Antibody variants against a Streptomyces DUF6286 domain-containing protein

The target, a DUF6286 domain-containing protein from Streptomyces (possibly one domain of it): MEAGAGAGAGAGVAVRAGIDRTSAGLVLRDRAMEVPGVRSARVEVGRRRVRARALAHFRDLDEVRADLDAALHEGIRQLGLARRPALSVRVRRSAKSKG

The starting antibody Fv: VH: EVQLVESGGGLVQPGGSLRLSCAASGFTLSDYIMNWVRQAPGKGLEWVGEIQESDPEITTHYAESVKGRFTISRDDSKNSLYLQMNSLKTEDTAVYYCARDSTATNFTDDDPPEDAPWGQGTTVTVSS VL: DIVMTQTPLSLSVTPGQPASISCKSSQSFSGPSFLDHFNWVLQKPGQSPQRLIYELSNRASGVPDRFSGSGSGTDFTLKISRVEAEDVGVYYCMQDLSYTTFGQGTKLEIK

The predicted pose of the binder on its target:
Amino acid sequence: MEAGAGAGAGAGVAVRAGIDRTSAGLVLRDRAMEVPGVRSARVEVGRRRVRARALAHFRDLDEVRADLDAALHEGIRQLGLARRPALSVRVRRSAKSKG
Amino acid sequence: EVQLVESGGGLVQPGGSLRLSCAASGFTLSDYIMNWVRQAPGKGLEWVGEIQESDPEITTHYAESVKGRFTISRDDSKNSLYLQMNSLKTEDTAVYYCARDSTATNFTDDDPPEDAPWGQGTTVTVSS
Amino acid sequence: DIVMTQTPLSLSVTPGQPASISCKSSQSFSGPSFLDHFNWVLQKPGQSPQRLIYELSNRASGVPDRFSGSGSGTDFTLKISRVEAEDVGVYYCMQDLSYTTFGQGTKLEIK
């Protein structure tokens, strides 16, 4: 019985670190949307930089900015990106749009 | 080649209106935050306002000095940015620049920083 | 709004000598992701403004290494290690963390 010959039955899938940049952007956008006061967010993931733009409502923009910075840094850490990118966060006041 | 070209400046009386245009080439305008910045004769740079695509909406923001009188818009089919200026005052006299955001870039696989171009400016004179 | 205050407003320098321009913000830029929003812009005589330093300390394309930017908190500095004739113009600090504001400008001239 040569089942032990290396590759063996039930060969496990090798775990690879990595995520494409579009998927990383969507995950980080979801993290940004969890911050209280954020109405919408867009996150672009580049090789050296992550850029987040958000619209906020009700809250002090400085407070939203700080919460976004913390949430997105943690999100970047959890994604395990091959190189830790610099984070750039920009927050603007949401225009009152449709009801 | 990345380029911004402003036009539409001129002489106008107080209370009048002008529409400035900014034609972009070498990049897609809607991918960036775009700014209008002005410079009164002999003075420093003053931010006028911005326009950006923020899913699901396009948003604009303005300096307090022009809010309610100026409107920024863009036409993606013409890759052009506009500044509608109403109720003009003598203190609006300036060279008006359009500029792509200095910190925003679109990345490629190599993600090098790109220039944040400014146009050459168009002159608006508000005088009796 | 974040107010950006530059000193000096005018600077006359002998060629080959160093120059330093200070910019103070009314609000602290605490944390690395906020410093990305601090920049320097140069307007040479008769020209449109152009990016000089972005994200605090990165030189824009074509900017010589005699230019350097640094700072933290509310205090930022642009240094030119050896001023040359081509460096004449008006230097502006600029932030785009909270909308966009510029310093008053520092006019650099050759003595």
């Amino acid at each position: 019985m040569e089942a032990g010959a290396g590759a063996g039955a039930g060969a496990g899938v090798a775990v690879r670190a990595g995520i494409d940049r579009t998927s990383a952007g969507l995950v980080l956008r979801d993290r940004a949307m969890e911050v209280p006061g954020v109405r919408s967010a867009r996150v672009e993931v580049g090789r050296r930089r992550v850029r987040a733009r958000a619209l906020a409502h009700f809250r002090d923009l400085d407070e939203v900015r700080a919460d976004l910075d913390a949430a997105l840094h943690e999100g970047i850490r959890q994604l395990g990106l091959a190189r830790r990118p610099a984070l750039s966060v920009r927050v603007r006041r949401s225009a009152k749009s449709k009801g | 080649e990345v380029q911004l070209v402003e036009s539409g400046g001129g002489l106008v009386q107080p209370g009048g209106s002008l529409r400035l245009s900014c034609a972009a080439s070498g990049f897609t305008l809607s991918d960036y935050i775009m700014n209008w910045v002005r410079q009164a004769p002999g003075k420093g740079l003053e931010w006028v306002g911005e326009i950006q695509e923020s899913d699901p909406e396009i948003t604009t923001h303005y300096a307090e000095s022009v809010k309610g009188r100026f409107t920024i818009s863009r036409d993606d089919s013409k890759n052009s940015l506009y500044l509608q200026m109403n109720s003009l005052k003598t203190e609006d006299t300036a060279v008006y620049y359009c500029a792509r955001d200095s910190t925003a870039t679109n990345f490629t696989d190599d993600d090098p920083p790109e220039d944040a171009p400014w146009g050459q400016g168009t002159t608006v004179t508000v005088s009796s | 709004d974040i107010v950006m205050t530059q000193t000096p407003l005018s600077l006359s320098v002998t060629p080959g000598q160093p120059a330093s321009i200070s910019c103070k913000s009314s609000q602290s830029f605490s944390g690395p992701s906020f410093l990305d929003h601090f920049n320097w812009v140069l307007q040479k005589p008769g020209q449109s403004p152009q990016r000089l330093i972005y994200e605090l300390s990165n030189r824009a394309s074509g900017v010589p290494d005699r230019f350097s930017g640094s700072g933290s908190g509310t205090d930022f500095t642009l240094k030119i290690s050896r001023v040359e004739a081509e460096d004449v113009g008006v230097y502006y600090c600029m932030q785009d963390l909270s909308y966009t504001t510029f310093g008053q400008g520092t006019k650099l001239e050759i003595k």

The site spans the target's strands from Ser40 to Leu55 and Leu87 to Arg93, with adjoining loops and a helix bearing Arg65 and Asp69. It is rich in arginine. Antibody residues are marked heavy or light, unmarked residues belong to the target, and numbering is sequential along each chain. All structures and outcomes here are computed predictions of the interface, not measurements. Each mutant is compared with the parent, the best design up to that point.

Heavy Thr105, in CDR-H3, only grazes Glu44. What does heavy T105S do?

The mutant ranks about level with the parent, which is kept. Serine forms a hydrogen bond to Arg53, and the backbone of heavy Asn106 forms one to Glu44, but these polar contacts bring no clear advantage.

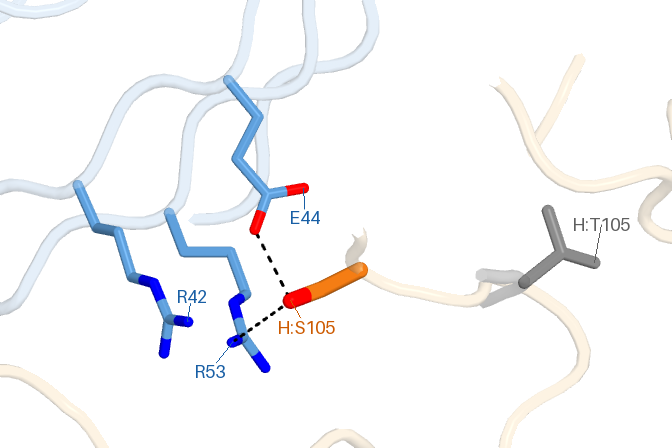
Heavy T105S is shown with the old side chain in gray, the new one in orange, and target Arg42, Glu44 and Arg53 in blue. Each close-up shows one of several predicted models, with close polar atoms joined by dashes; the text goes by what most predictions agree on, which may be fewer bonds.

Heavy Glu57 in CDR-H2 rests against Leu55, while light Ser33 in CDR-L1 hydrogen-bonds to Asp69 and touches Leu87. How does heavy E57Q/light S33K fare?

It ranks far lower and is dropped. No reliable binding arrangement is predicted, so there are no new contacts to examine. Both changes make the antibody more positive, which may suit an arginine-rich site poorly, but neither can be blamed alone.

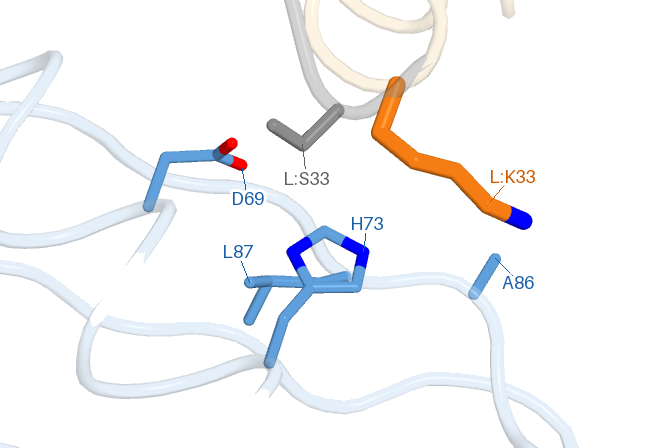
Light S33K is shown with target Asp69, His73, Ala86 and Leu87.

What if heavy Thr105, with its faint contact to Glu44, is changed by heavy T105L?

This mutant ranks higher and becomes the parent. Leucine lies against Arg53, heavy Glu53 gains a salt bridge to that arginine, and heavy Ser54 loses contact with Leu55. Since serine's hydrogen bond did not help, the position probably favors nonpolar packing along the arginine side chain.

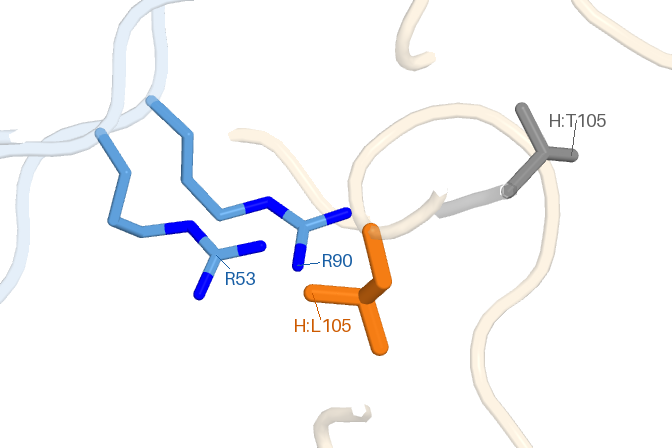
Heavy T105L is shown with target Arg53 and Arg90.

Heavy Ser54, in CDR-H2, now has no consistent contact with the target. What follows from heavy S54L?

The design ranks higher, and the change is carried forward. Leucine settles against Arg42, Arg53, Ala54 and Leu55, and heavy Glu57 gains a hydrogen bond to the Ala95 backbone. Covering this strand surface apparently outweighs losing the heavy Glu53 salt bridge and a hydrogen bond from light Ser33 to the Leu87 backbone.

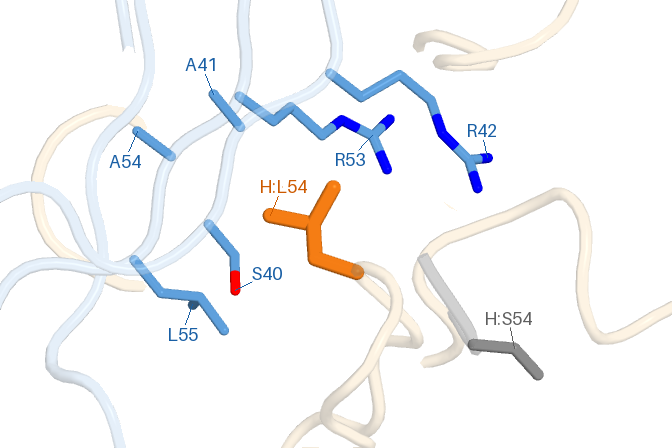
Heavy S54L is shown with target Ser40 to Arg42 and Arg53 to Leu55.

Light Tyr99, in CDR-L3, lies against Arg92 and hydrogen-bonds to the Arg93 backbone. Where does light Y99A rank?

It ranks lower, so tyrosine stays. Alanine scarcely reaches Arg92 and has no hydroxyl to offer the backbone. The lost packing and hydrogen bond are the likely cost.

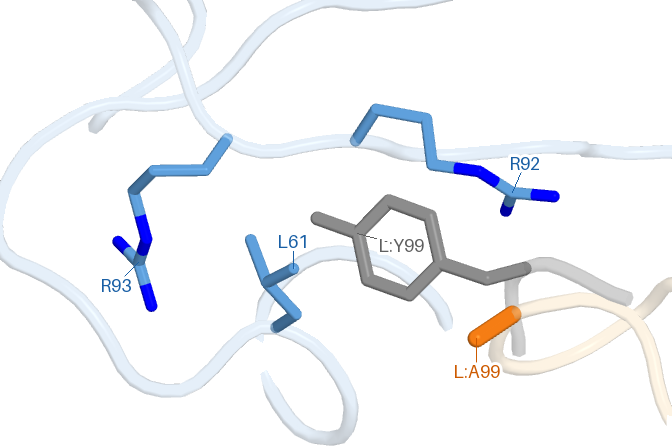
Light Y99A is shown with target Leu61, Arg92 and Arg93.

Heavy Leu54 covers Arg42 and Arg53 to Leu55, and heavy Asp110 in CDR-H3 touches Arg48. What is the effect of heavy L54M/D110G?

The ranking hardly moves, and neither change is kept. Methionine covers the same patch plus Ala41, while glycine makes no lasting contact. Methionine seems a reasonable substitute for leucine, although the two changes could offset each other.

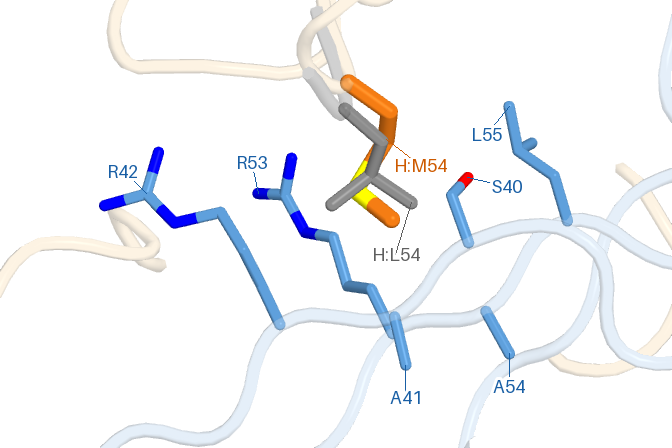
Heavy L54M is shown with target Ser40 to Arg42 and Arg53 to Leu55.

Heavy Thr103 in CDR-H3 touches Arg51 and hydrogen-bonds through its backbone to Arg53. Light Asp36 in CDR-L1 contacts Ser88 and forms a salt bridge with Arg49. How does heavy T103F/light D36T compare?

The pair ranks higher, and both changes enter the parent. Phenylalanine spreads across Arg51, Ala52, Arg53, Ser88 and Arg90, and light Thr36 hydrogen-bonds to Ser88. Heavy Leu54 also reaches Ser40, while heavy Asp109 loses a salt bridge with Arg47. An aromatic ring plausibly suits the flat faces and long stems of these arginines, but the gain cannot be assigned to either change alone.

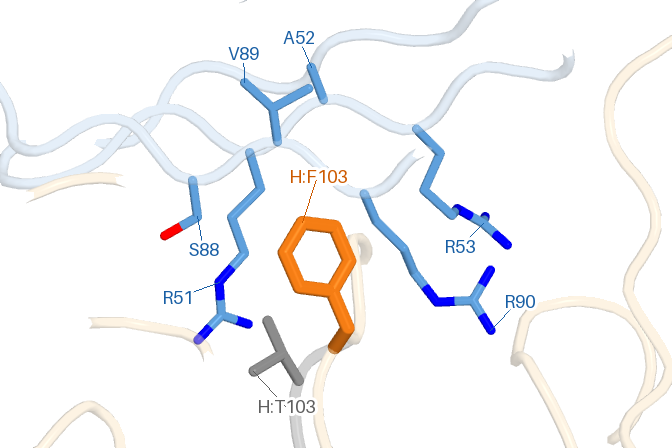
Heavy T103F is shown with target Arg51 to Arg53 and Ser88 to Arg90.

Light Phe34, in CDR-L1, meets the helix at Arg65 and Asp69. What happens with light F34I?

It ranks about the same, and the parent stands. Isoleucine retains only the Arg65 contact, and heavy Phe107 loses touch with Gly46. A ring at light 34 seems unnecessary for matching the parent.

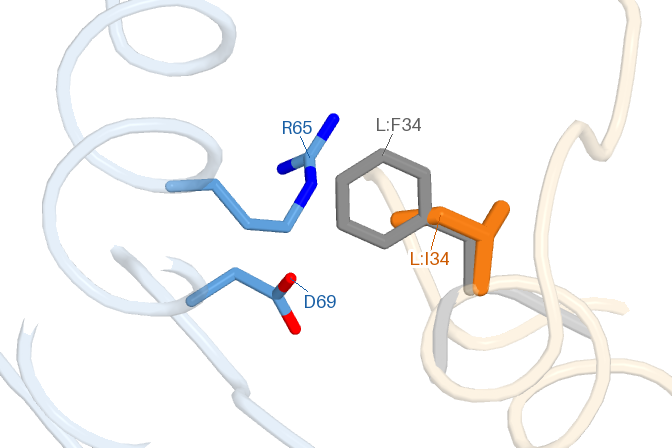
Light F34I is shown with target Arg65 and Asp69.

Heavy Leu54 now lies across Ser40 to Arg42 and Arg53 to Leu55. What does heavy L54K do?

The mutant ranks far lower, and leucine is retained. Lysine finds no stable contact. Heavy Ile33, Thr59 and His61 lose their packing against Arg90, Leu55 and Arg92 respectively, though new contacts form elsewhere with Arg53 and Ala95. A positive charge is probably unwelcome on a partly nonpolar patch flanked by arginines.

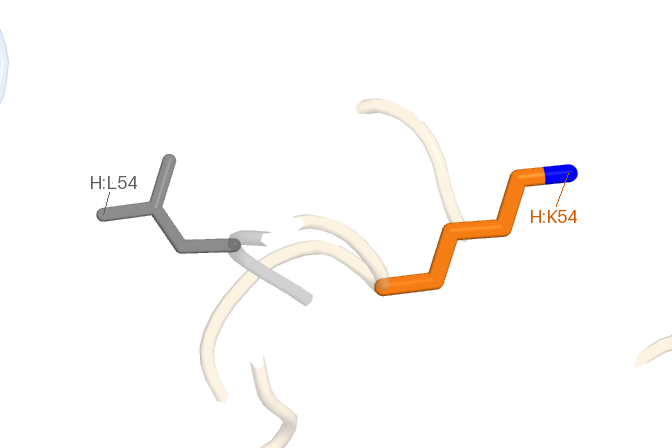
Heavy L54K is shown with the parent overlaid on the mutant's pose and no target residues drawn.

Light Phe34 still rests against Arg65 and Asp69. How does light F34Y fare?

Tyrosine ranks higher and joins the parent. It touches Arg65 but no longer Asp69, just as isoleucine did, so the contacts do not explain the gain. Its hydroxyl may simply suit this polar helix surface.

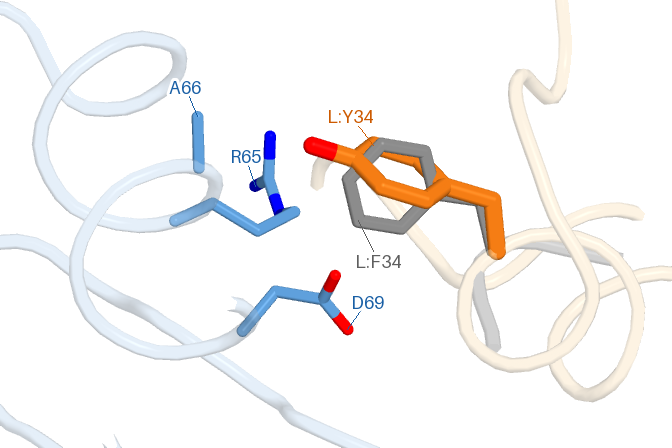
Light F34Y is shown with target Arg65, Ala66 and Asp69.

Light Asn58, in CDR-L2, just brushes Arg49. What comes of light N58Q?

The rank is essentially unchanged, and asparagine stays. Despite its extra length, glutamine makes no regular contact, which suggests a position at the margin of the site.

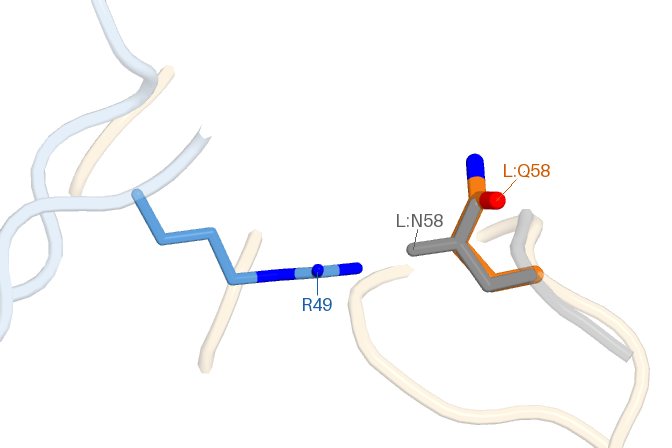
Light N58Q is shown with target Arg49.

Heavy Ile33, in CDR-H1, sits against Arg53 and Arg90. Where does heavy I33E rank?

It ranks alongside the parent and is not adopted. Glutamate forms salt bridges with both arginines, and heavy Asp101 and light Asp96 also pair with Arg90. However, heavy Glu50 and Gln52 lose their bonds to Arg90, and heavy Phe103 leaves Ala52. The result looks like an exchange of partners with little net benefit.

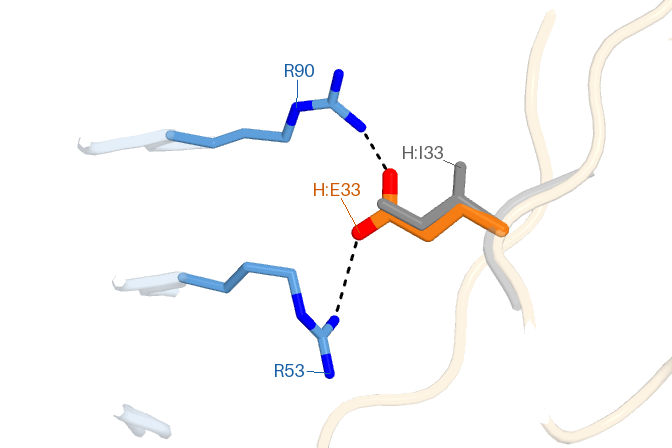
Heavy I33E is shown with target Arg53 and Arg90.

Light Ser98, in CDR-L3, has only glancing contact with Arg65 and Arg92. What is the effect of light S98N?

Mutant and parent rank about equally, so serine remains. Asparagine skims the same arginines, apparently engaging them no more closely.

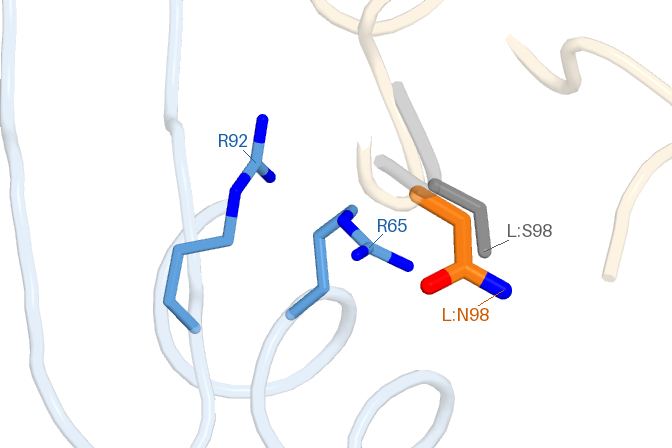
Light S98N is shown with target Arg65 and Arg92.

Heavy Phe107, in CDR-H3, covers Glu44, Val45, Gly46 and Arg49. How does heavy F107I compare?

It ranks much the same and is set aside. Isoleucine holds only Glu44, and light Tyr99 loses its hydrogen bond to the Arg93 backbone. Meanwhile heavy Phe103 reaches Val89 and light Tyr54 hydrogen-bonds to Arg49, which may compensate.

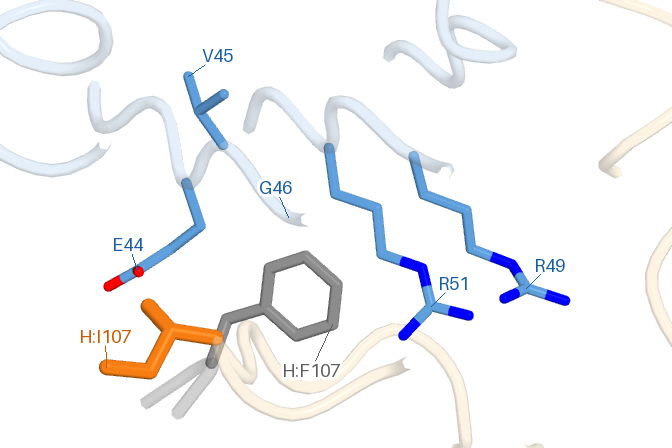
Heavy F107I is shown with target Glu44 to Gly46, Arg49 and Arg51.

Light Asn58 remains at the edge of Arg49's reach. What does light N58S do?

There is no clear shift in rank, and the parent is kept. Serine has no consistent target contact, although heavy Asn106 gains a hydrogen bond to Arg42. With longer and shorter polar side chains behaving alike, light 58 probably contributes little.

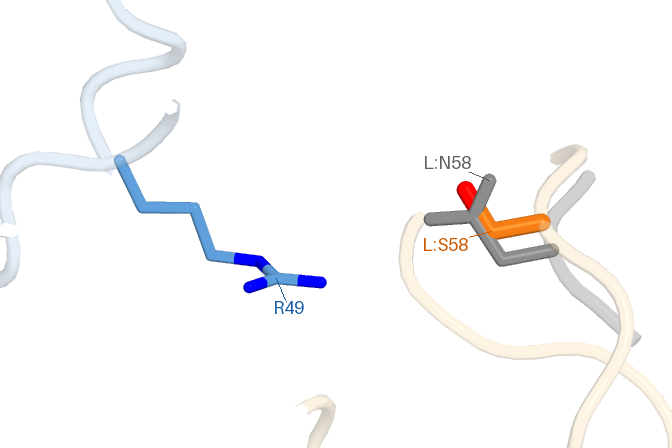
Light N58S is shown with target Arg49.

Light Thr36 hydrogen-bonds to Ser88. What happens with light T36W?

This mutant ranks far lower, so threonine stays. Tryptophan contacts Arg49, Ala86 and Ser88 and hydrogen-bonds to the Leu87 backbone. Arg90 trades heavy Glu50 and Gln52 for heavy Asp101 and light Asp96, and heavy His61 comes away from Arg92. A similar trade was tolerated with heavy I33E, so the likelier trouble is the ring's bulk or the lost Ser88 hydrogen bond.

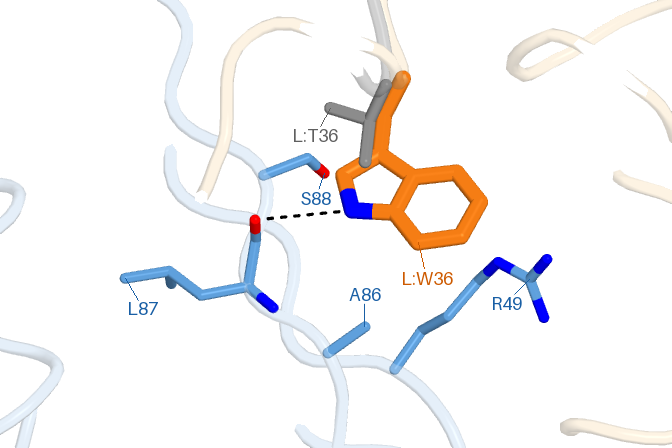
Light T36W is shown with target Arg49 and Ala86 to Ser88.

Heavy Phe107 still lies over Glu44 to Gly46 and Arg49. How does heavy F107L fare?

It ranks roughly even with the parent, which stands. Leucine keeps those contacts and adds Arg51. Arg90 again switches partners, and the backbone of light Asp96 loses its hydrogen bond to Arg92. Taken with isoleucine, this suggests that several sizeable nonpolar side chains serve here.

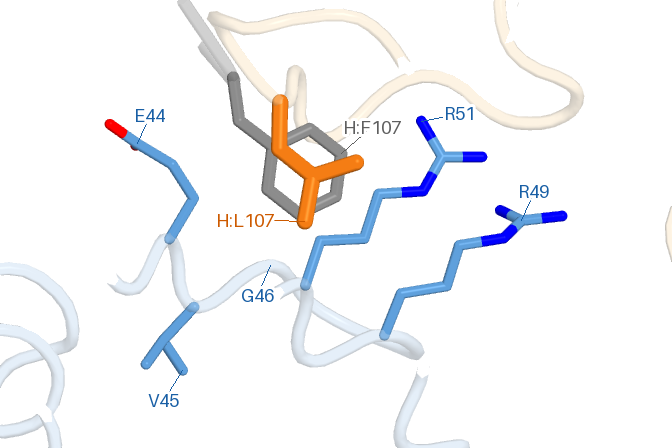
Heavy F107L is shown with target Glu44 to Gly46, Arg49 and Arg51.

Heavy Asp110 now touches Arg47, forms a salt bridge with Arg48, and makes hydrogen bonds involving backbone atoms with Arg48 and Arg49. What follows from heavy D110A?

The design ranks about the same, and aspartate is kept. Alanine makes no lasting contact, and heavy Phe107 slips off Val45 and Gly46. The contacts do not explain why this costs so little, though exposed loop interactions often compete with water.

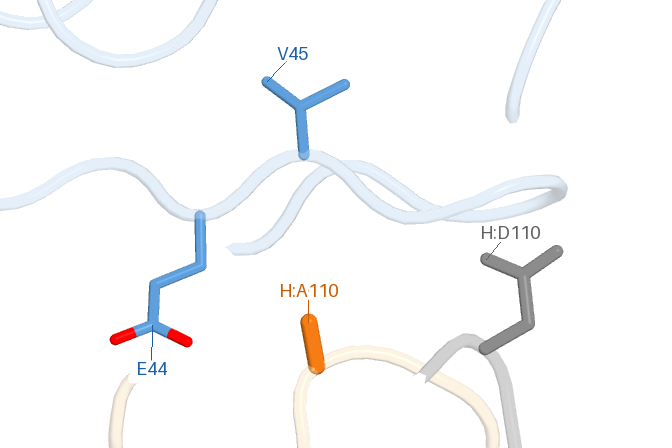
Heavy D110A is shown with target Glu44 and Val45.

The best design overall carries heavy S54L/T103F/T105L and light F34Y/D36T. It ranks far higher than the start, and its interface is predicted with confidence.

Its sequence: VH: EVQLVESGGGLVQPGGSLRLSCAASGFTLSDYIMNWVRQAPGKGLEWVGEIQELDPEITTHYAESVKGRFTISRDDSKNSLYLQMNSLKTEDTAVYYCARDSFALNFTDDDPPEDAPWGQGTTVTVSS VL: DIVMTQTPLSLSVTPGQPASISCKSSQSFSGPSYLTHFNWVLQKPGQSPQRLIYELSNRASGVPDRFSGSGSGTDFTLKISRVEAEDVGVYYCMQDLSYTTFGQGTKLEIK

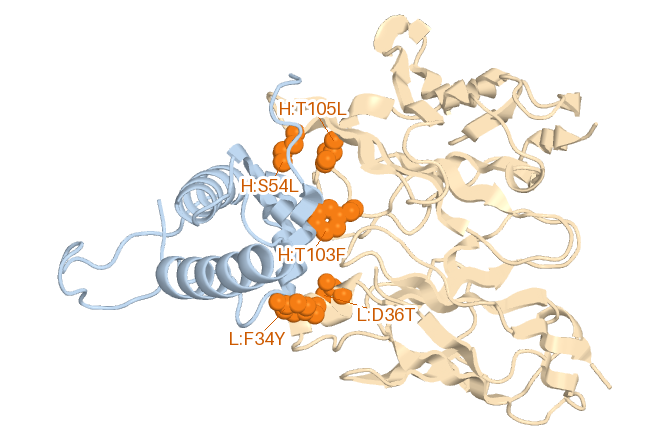
The final complex is shown with the target in pale blue, the antibody in pale orange, and side chains that differ from the start as orange spheres.

For all this target's positive charge, the predictions favor nonpolar packing across its strands. Heavy 54 suits leucine, or probably methionine, on the patch between Arg42 and Leu55, and heavy 105 suits leucine against Arg53. Phenylalanine at heavy 103 is favored together with threonine at light 36, which hydrogen-bonds to Ser88. Tyrosine is preferred at light 34, beside Arg65, and at light 99, where it meets Arg92 and the Arg93 backbone.

Around this packing, heavy Glu50 is modelled pairing with Arg90 and Arg92, and light Glu55 with Arg49 and Arg51, though neither is varied here. Adding an acid at heavy 33 or removing one at heavy 110 makes little difference. Heavy 107 accepts several nonpolar side chains, and light 58 and 98 tolerate the polar swaps tried. The predictions argue against lysine at heavy 54, tryptophan at light 36, alanine at light 99, and the more positive combination heavy E57Q/light S33K.